The surface that this binder covers is built mostly from helices. It offers a nonpolar patch of methionine, leucine and alanine side chains, along with a tryptophan, a phenylalanine and a scattering of polar groups. It belongs to a head-tail connector protein from Shewanella, and the binder is a helical miniprotein of 72 residues.

Target sequence: MIPRVINKASYYDVDLQLIRDHIREWDDEIAPDDYLKALSNSAWSWIENYLNRQLSKSLVELTIDEDIAGRPFYLPYGEVISIVDVKDKKSKPVSYQYDSGSERITLSRGFQTPYKVVFECGYLAYSVIPQSIRMAHLMLVATLYQQREDQSPIGVNSVSFNIKALLDTFRYRPI

Starting binder: MSKREIAFRQIKFIVKNLDEDEFEEFLKTISSNYKNYSPDEVKYGLEALRYLAKKFDLEEEIEELFKFILKR

In silico complex, binder last:
Amino acid sequence: MIPRVINKASYYDVDLQLIRDHIREWDDEIAPDDYLKALSNSAWSWIENYLNRQLSKSLVELTIDEDIAGRPFYLPYGEVISIVDVKDKKSKPVSYQYDSGSERITLSRGFQTPYKVVFECGYLAYSVIPQSIRMAHLMLVATLYQQREDQSPIGVNSVSFNIKALLDTFRYRPI
Amino acid sequence: MSKREIAFRQIKFIVKNLDEDEFEEFLKTISSNYKNYSPDEVKYGLEALRYLAKKFDLEEEIEELFKFILKR
């Protein structure tokens, strides 16, 4: 199964004053707004990759070559908002059932692979994101701000265990 | 800023913002995943927890975690 993010909302506009208040405990200098926004976006991107989730609202196309009709399976990323479209090889609509309780989808038999499942996932607002994830984001922005000499993508070794421990409960690992 | 000081500030932020249930989950996550973390950072984090987490009345749980992680 191969997911492709077709469309993705901008990351949340976190109140820059919230970021500045958190950073001021570490440094008295005032960073430019554009710089803090760039750090915030980098931190969100890192957390998404670490969790194997889409945090900002995303439209995803899942291509399924496997013959799994009749068998429930998990959609990638989790936090499914809606199933938009399910089609077969000939672009015929495929009947399906989605169980929000188990977060699994089952495709009806009688259609031809590959299937394409288009769905929306993520969180609709900053305030709906779990607090531990929001805290991890603020701590990671502060980490990036403290380590201004790191110009490369954020590495796992540059992120403290405290941030990882806040996030680990939310890591998405479907079977 | 030293790694010890960073750990103290991060734990202070965590202790300030988590409720008791969330904090217990945080400790369980450390217990389950500590081998994937830097040993020095875990040590500094546990030292900060001993000092800062008294408000949760979980001193025994934190001491058990300290002994478990630092055993051998």

Every structure and outcome here is predicted by computation, and none is measured. Each trial makes a swap in the reference, meaning the best design so far, and is judged against it.

Trial 1 is Ile11Val, in the binder's first helix, where the isoleucine rests against target Asn162. Predicted affinity holds about level, and the starting design remains the reference. Valine, one carbon smaller, only grazes Asn162, which suggests that this bit of packing contributes little.

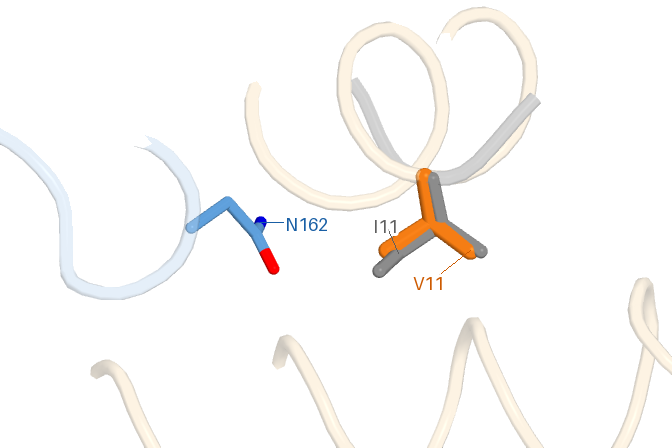
Ile11Val beside target Asn162, with the old side chain in gray, the new one in orange and the target in blue. These views use one predicted model apiece and draw its polar contacts as dashes; the text counts only contacts that most of the models share.

Trial 2, Gln10Tyr, changes the neighboring residue. The binder's glutamine lies against target Met139 and Asn162 and hydrogen bonds to Ser160 and Asn162. Predicted affinity falls, so the swap is dropped. The variant cannot be placed reliably on the target, but a plausible reading is that a bulky, rigid ring cannot reproduce the hydrogen bonds of a slender amide.

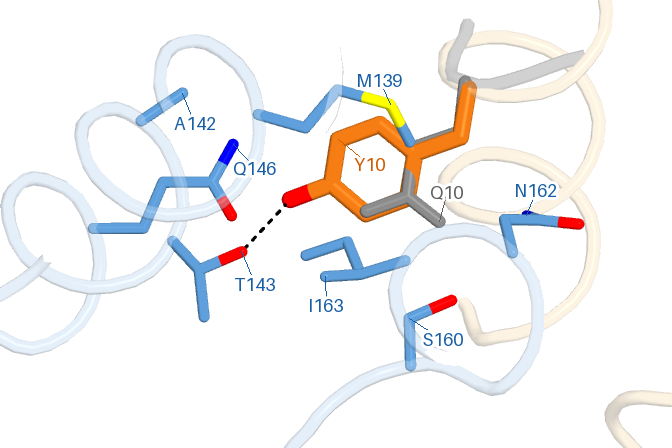
Gln10Tyr among target residues including Met139, Ser160 and Asn162.

Trial 3 makes Tyr37Lys in the loop between the binder's second and third helices. The tyrosine contacts target Phe161, Lys164 and Ala165 and forms a hydrogen bond with Asp168. This swap is expected to hurt, and no dependable pose emerges. Lysine could in principle pair with the aspartate, but it probably gives up the ring's broad packing surface while bringing positive charge near target Lys164.

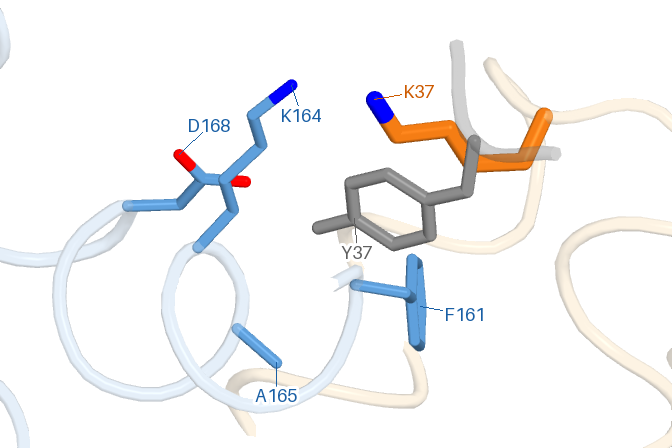
Tyr37Lys with target Phe161, Lys164, Ala165 and Asp168.

In trial 4, Phe26Asn replaces a ring on the binder's second helix that sits on target Ala165 and Leu166. Predicted affinity falls sharply. The bound arrangement is uncertain, so the reason must be inferred: a small polar amide is a poor cover for nonpolar side chains, and burying it without hydrogen bond partners is costly.

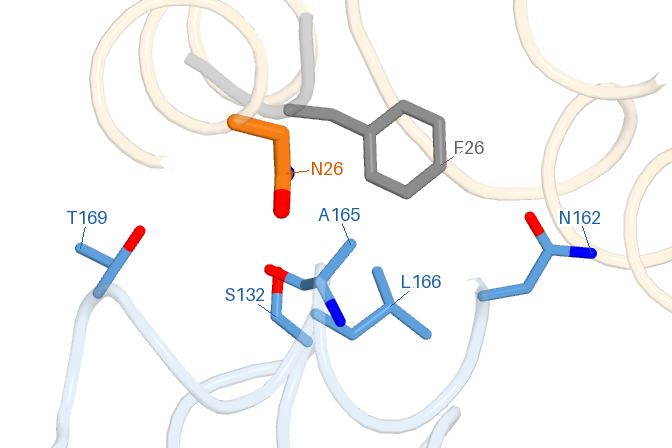
Phe26Asn with target Ala165, Leu166 and their neighbors.

Trial 5 is Asn17His, at the end of the binder's first helix. The asparagine touches target Met135, and its backbone hydrogen bonds to target Gln131. The modelled interface is about as good as before, and the reference stands. Histidine keeps both interactions, which makes sense because a backbone hydrogen bond does not require a particular side chain.

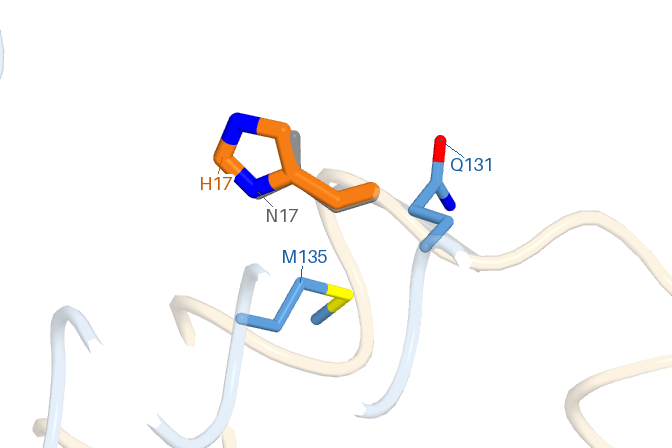
Asn17His next to target Gln131 and Met135.

At the binder's N-terminus, trial 6 applies Met1Ser to a loop residue that leans on target Trp26. There is no appreciable change in predicted affinity, and methionine stays. The serine makes no lasting contact with the target. Elsewhere, binder Arg9 gains a hydrogen bond to the backbone of target Trp26, while binder Glu25 loses its bond to target Thr169. Either these changes offset one another or the terminal contact matters little.

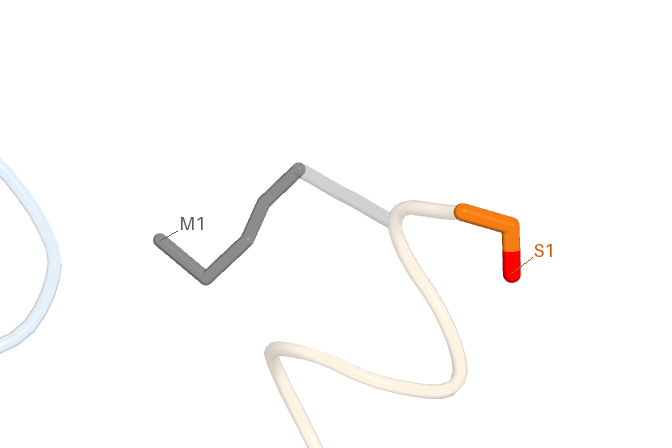
Met1Ser, with the old binder overlaid on the new pose and no target residue near enough to draw.

Trial 7, Ile14Tyr, concerns a first-helix residue that nestles against target Met139, Asn162 and Leu166. The modelled interface deteriorates severely, leaving no trustworthy placement of the binder. Isoleucine probably fits this largely nonpolar spot closely, with too little room for a long ring tipped by a hydroxyl.

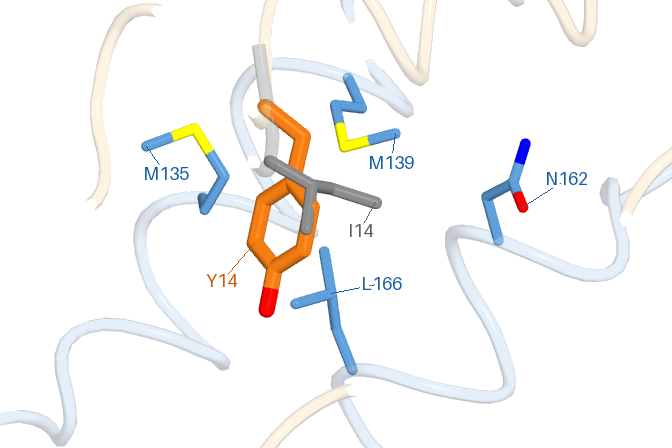
Ile14Tyr amid target Met135, Met139, Asn162 and Leu166.

Trial 8 is Arg9Lys, also in the first helix. The arginine lies on target Trp26 and hydrogen bonds to the backbone of target Glu25. The swap is expected to be neutral and is not carried forward. Lysine makes the same contacts, so either long, positively charged side chain seems able to do the job.

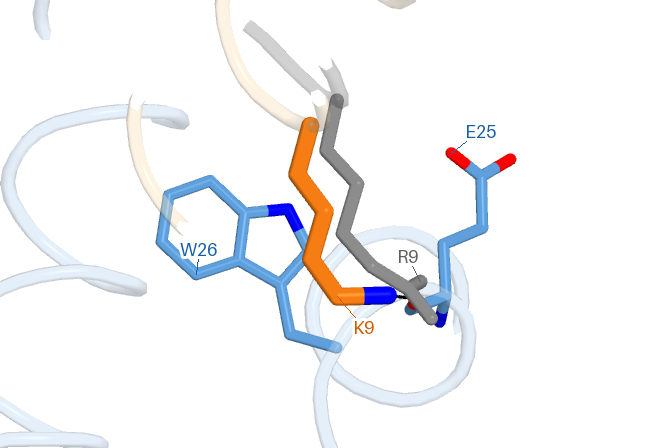
Arg9Lys alongside target Glu25 and Trp26.

Trial 9 moves to the binder's third helix with Glu41Gln. The glutamate touches target Ser160 and Phe161 and accepts a hydrogen bond from the Phe161 backbone. Predicted affinity hardly moves, and the reference is unchanged. Glutamine retains the hydrogen bond and the Ser160 contact, although the packing against Phe161 goes, as does the bond from binder Glu25 to target Thr169. A negative charge appears unnecessary here, presumably because an amide oxygen can accept the same bond.

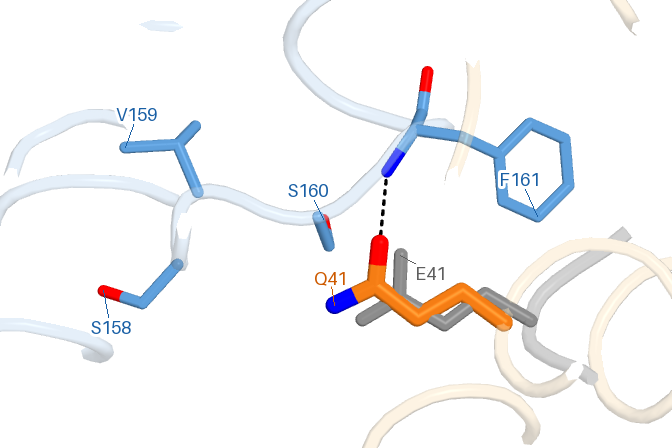
Glu41Gln by target Ser158, Val159, Ser160 and Phe161.

Trial 10, Tyr37Glu, returns to the binder's loop tyrosine, which spans target Phe161, Lys164 and Ala165 and bonds to Asp168. Predicted affinity falls, and the new contacts cannot be read with confidence. Since side chains of both charges fare worse here, loss of the aromatic ring and its hydroxyl is a simpler explanation than repulsion alone.

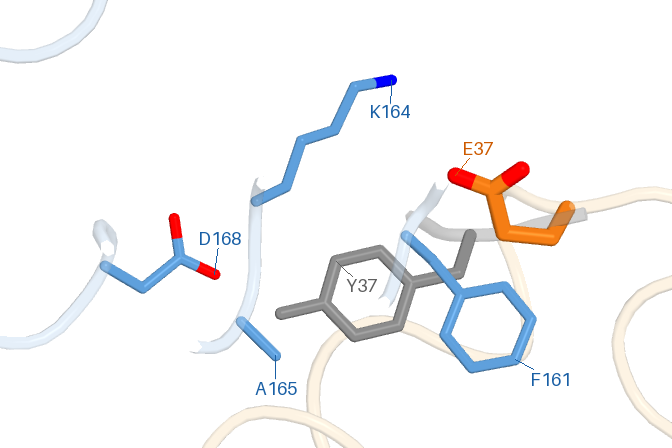
Tyr37Glu with target Phe161, Lys164, Ala165 and Asp168.

In trial 11, Leu18Glu alters the loop after the binder's first helix, where the leucine meets target Met135. This swap is expected to hurt a great deal, and the prediction settles on no reliable pose. A carboxylate is likely ill suited to a spot where it must shed water to lie against methionine. The leucine may also help hold the binder's own helices together.

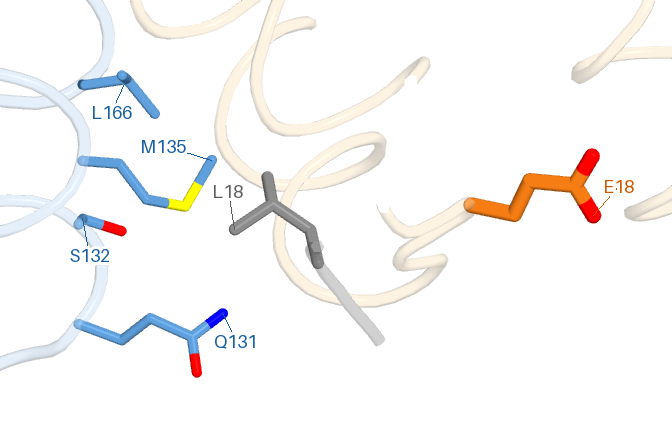
Leu18Glu, overlaid on the earlier design's pose, with target Gln131, Ser132, Met135 and Leu166.

Trial 12 is Phe26Met, again at the binder ring that covers target Ala165 and Leu166. The modelled interface deteriorates, though less than with asparagine, and the binder's placement is in doubt. The order of the variants suggests that nonpolar character helps at this position, but that a flexible chain cannot fully replace the size and flat shape of phenylalanine.

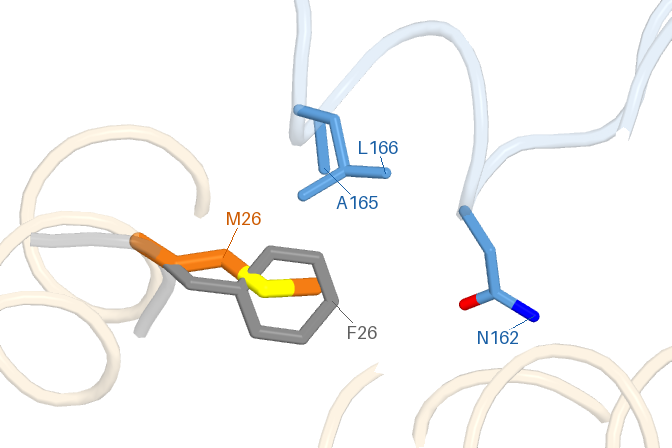
Phe26Met facing target Asn162, Ala165 and Leu166.

Trial 13 makes Gln10Glu at the first-helix glutamine that contacts target Met139 and Asn162 and hydrogen bonds to Ser160 and Asn162. Predicted affinity rises, and this variant becomes the reference. Glutamate preserves all of those interactions and also reaches target Trp26. Unlike tyrosine, it has nearly the shape of glutamine, and its charged oxygens may be stronger hydrogen bond acceptors.

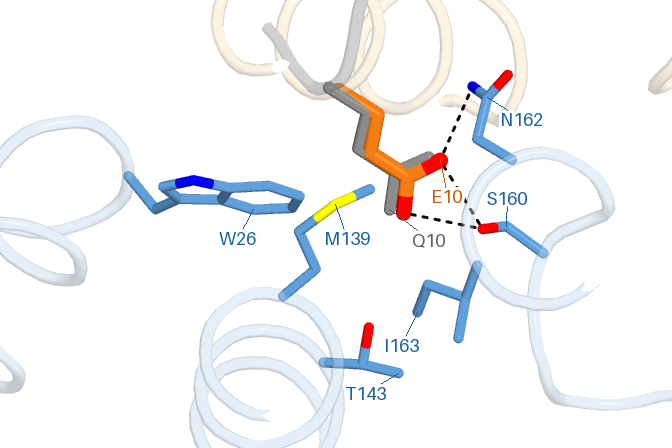
Gln10Glu among target residues including Trp26, Met139, Ser160 and Asn162.

Trial 14 adds Thr29Ser to the design carrying Glu10. This threonine in the binder's second helix presses on target Ala165 and Asp168 and hydrogen bonds to Thr169. The modelled interface improves greatly, and the swap is kept. Serine still touches Ala165 but now bonds to that residue's backbone instead of to Thr169, and binder Asn33 comes into contact with target Asp168. Removing the methyl group may free the hydroxyl to turn and let the helix settle more snugly.

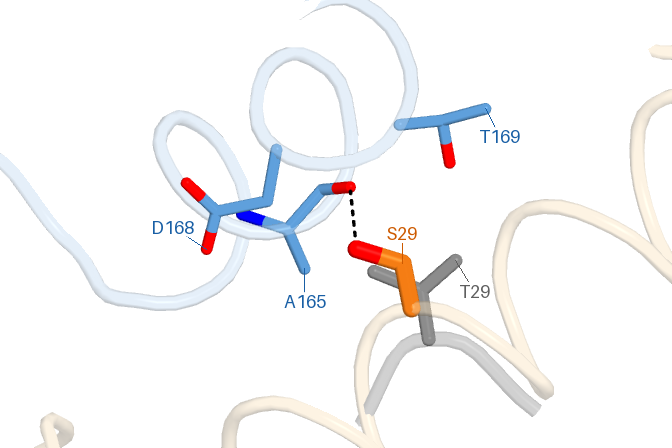
Thr29Ser opposite target Ala165, Asp168 and Thr169.

Trial 15 is Ala7Ile, at a first-helix position where alanine only brushes target Asn162. The swap is expected to help, and it joins Gln10Glu + Thr29Ser in the reference. Isoleucine reaches target Phe161, and its backbone forms a hydrogen bond with Asn162. The larger nonpolar side chain probably fills space that alanine leaves empty beside the ring.

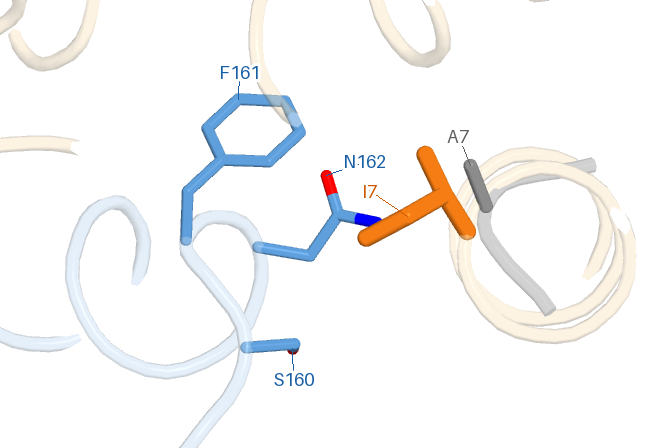
Ala7Ile near target Ser160, Phe161 and Asn162.

Trial 16 is Gly45Asn, in the binder's third helix, where glycine makes only glancing contact with target Phe161. Predicted affinity falls, so glycine stays. The asparagine lies against Phe161 and hydrogen bonds to target Asn162, which binder Phe26 now touches too. Binder Asn33 trades its packing on target Asp168 for a hydrogen bond. However, binder Ile7 loses both its Phe161 contact and its backbone bond to Asn162. The new side chain seems to compete for the same target residues, displacing interactions worth more than those it adds.

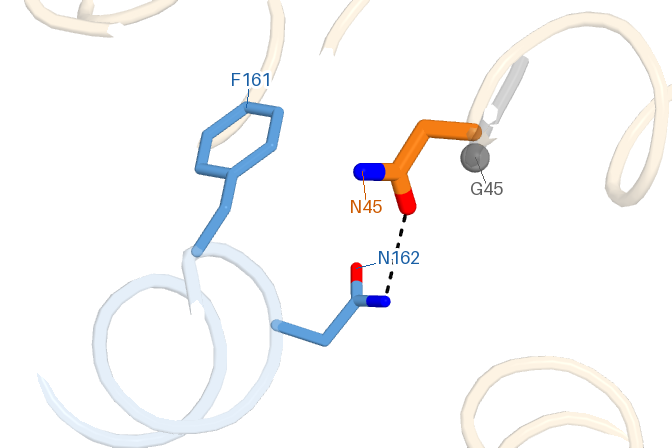
Gly45Asn with target Phe161 and Asn162.

The best design overall is Ala7Ile + Gln10Glu + Thr29Ser. Its interface is confidently modelled, and its predicted affinity is far above that of the start.

Final binder: MSKREIIFREIKFIVKNLDEDEFEEFLKSISSNYKNYSPDEVKYGLEALRYLAKKFDLEEEIEELFKFILKR

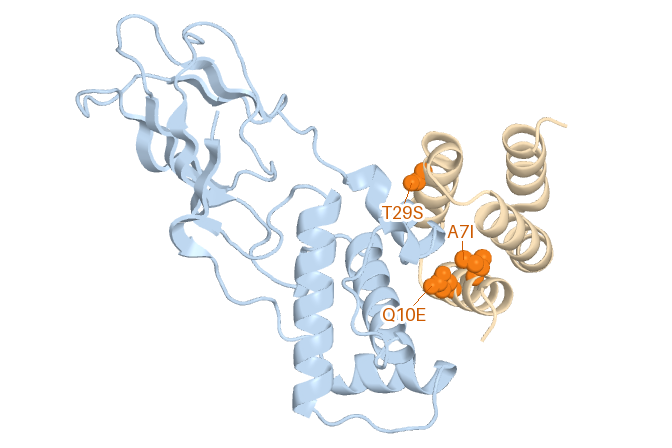
The whole final complex, with the target in pale blue, the binder in pale orange and the side chains from Ala7Ile + Gln10Glu + Thr29Ser as orange spheres.

Against this target, the predictions favor a binder that covers target Met135, Met139, Ala165 and Leu166 with well-fitted nonpolar side chains. Binder Ile14, Leu18 and Phe26 appear to carry this part of the interface. Around target Phe161, the preferred arrangement has isoleucine at binder position 7 and tyrosine at 37, whose hydroxyl can also reach target Asp168. The favored polar contacts depend on fit: glutamate at binder position 10 for target Ser160 and Asn162, and a small serine at 29 for the backbone of target Ala165.

Binder positions 1, 9, 11, 17 and 41 each tolerate the one alternative tried, without predicted gain. The changes to avoid in the binder are a bulky tyrosine at 10 or 14, a negative charge at 18, loss of the ring at 26 or 37, and an asparagine at 45 when Ile7 is present. A new contact is expected to help only if it outweighs the ones it disturbs.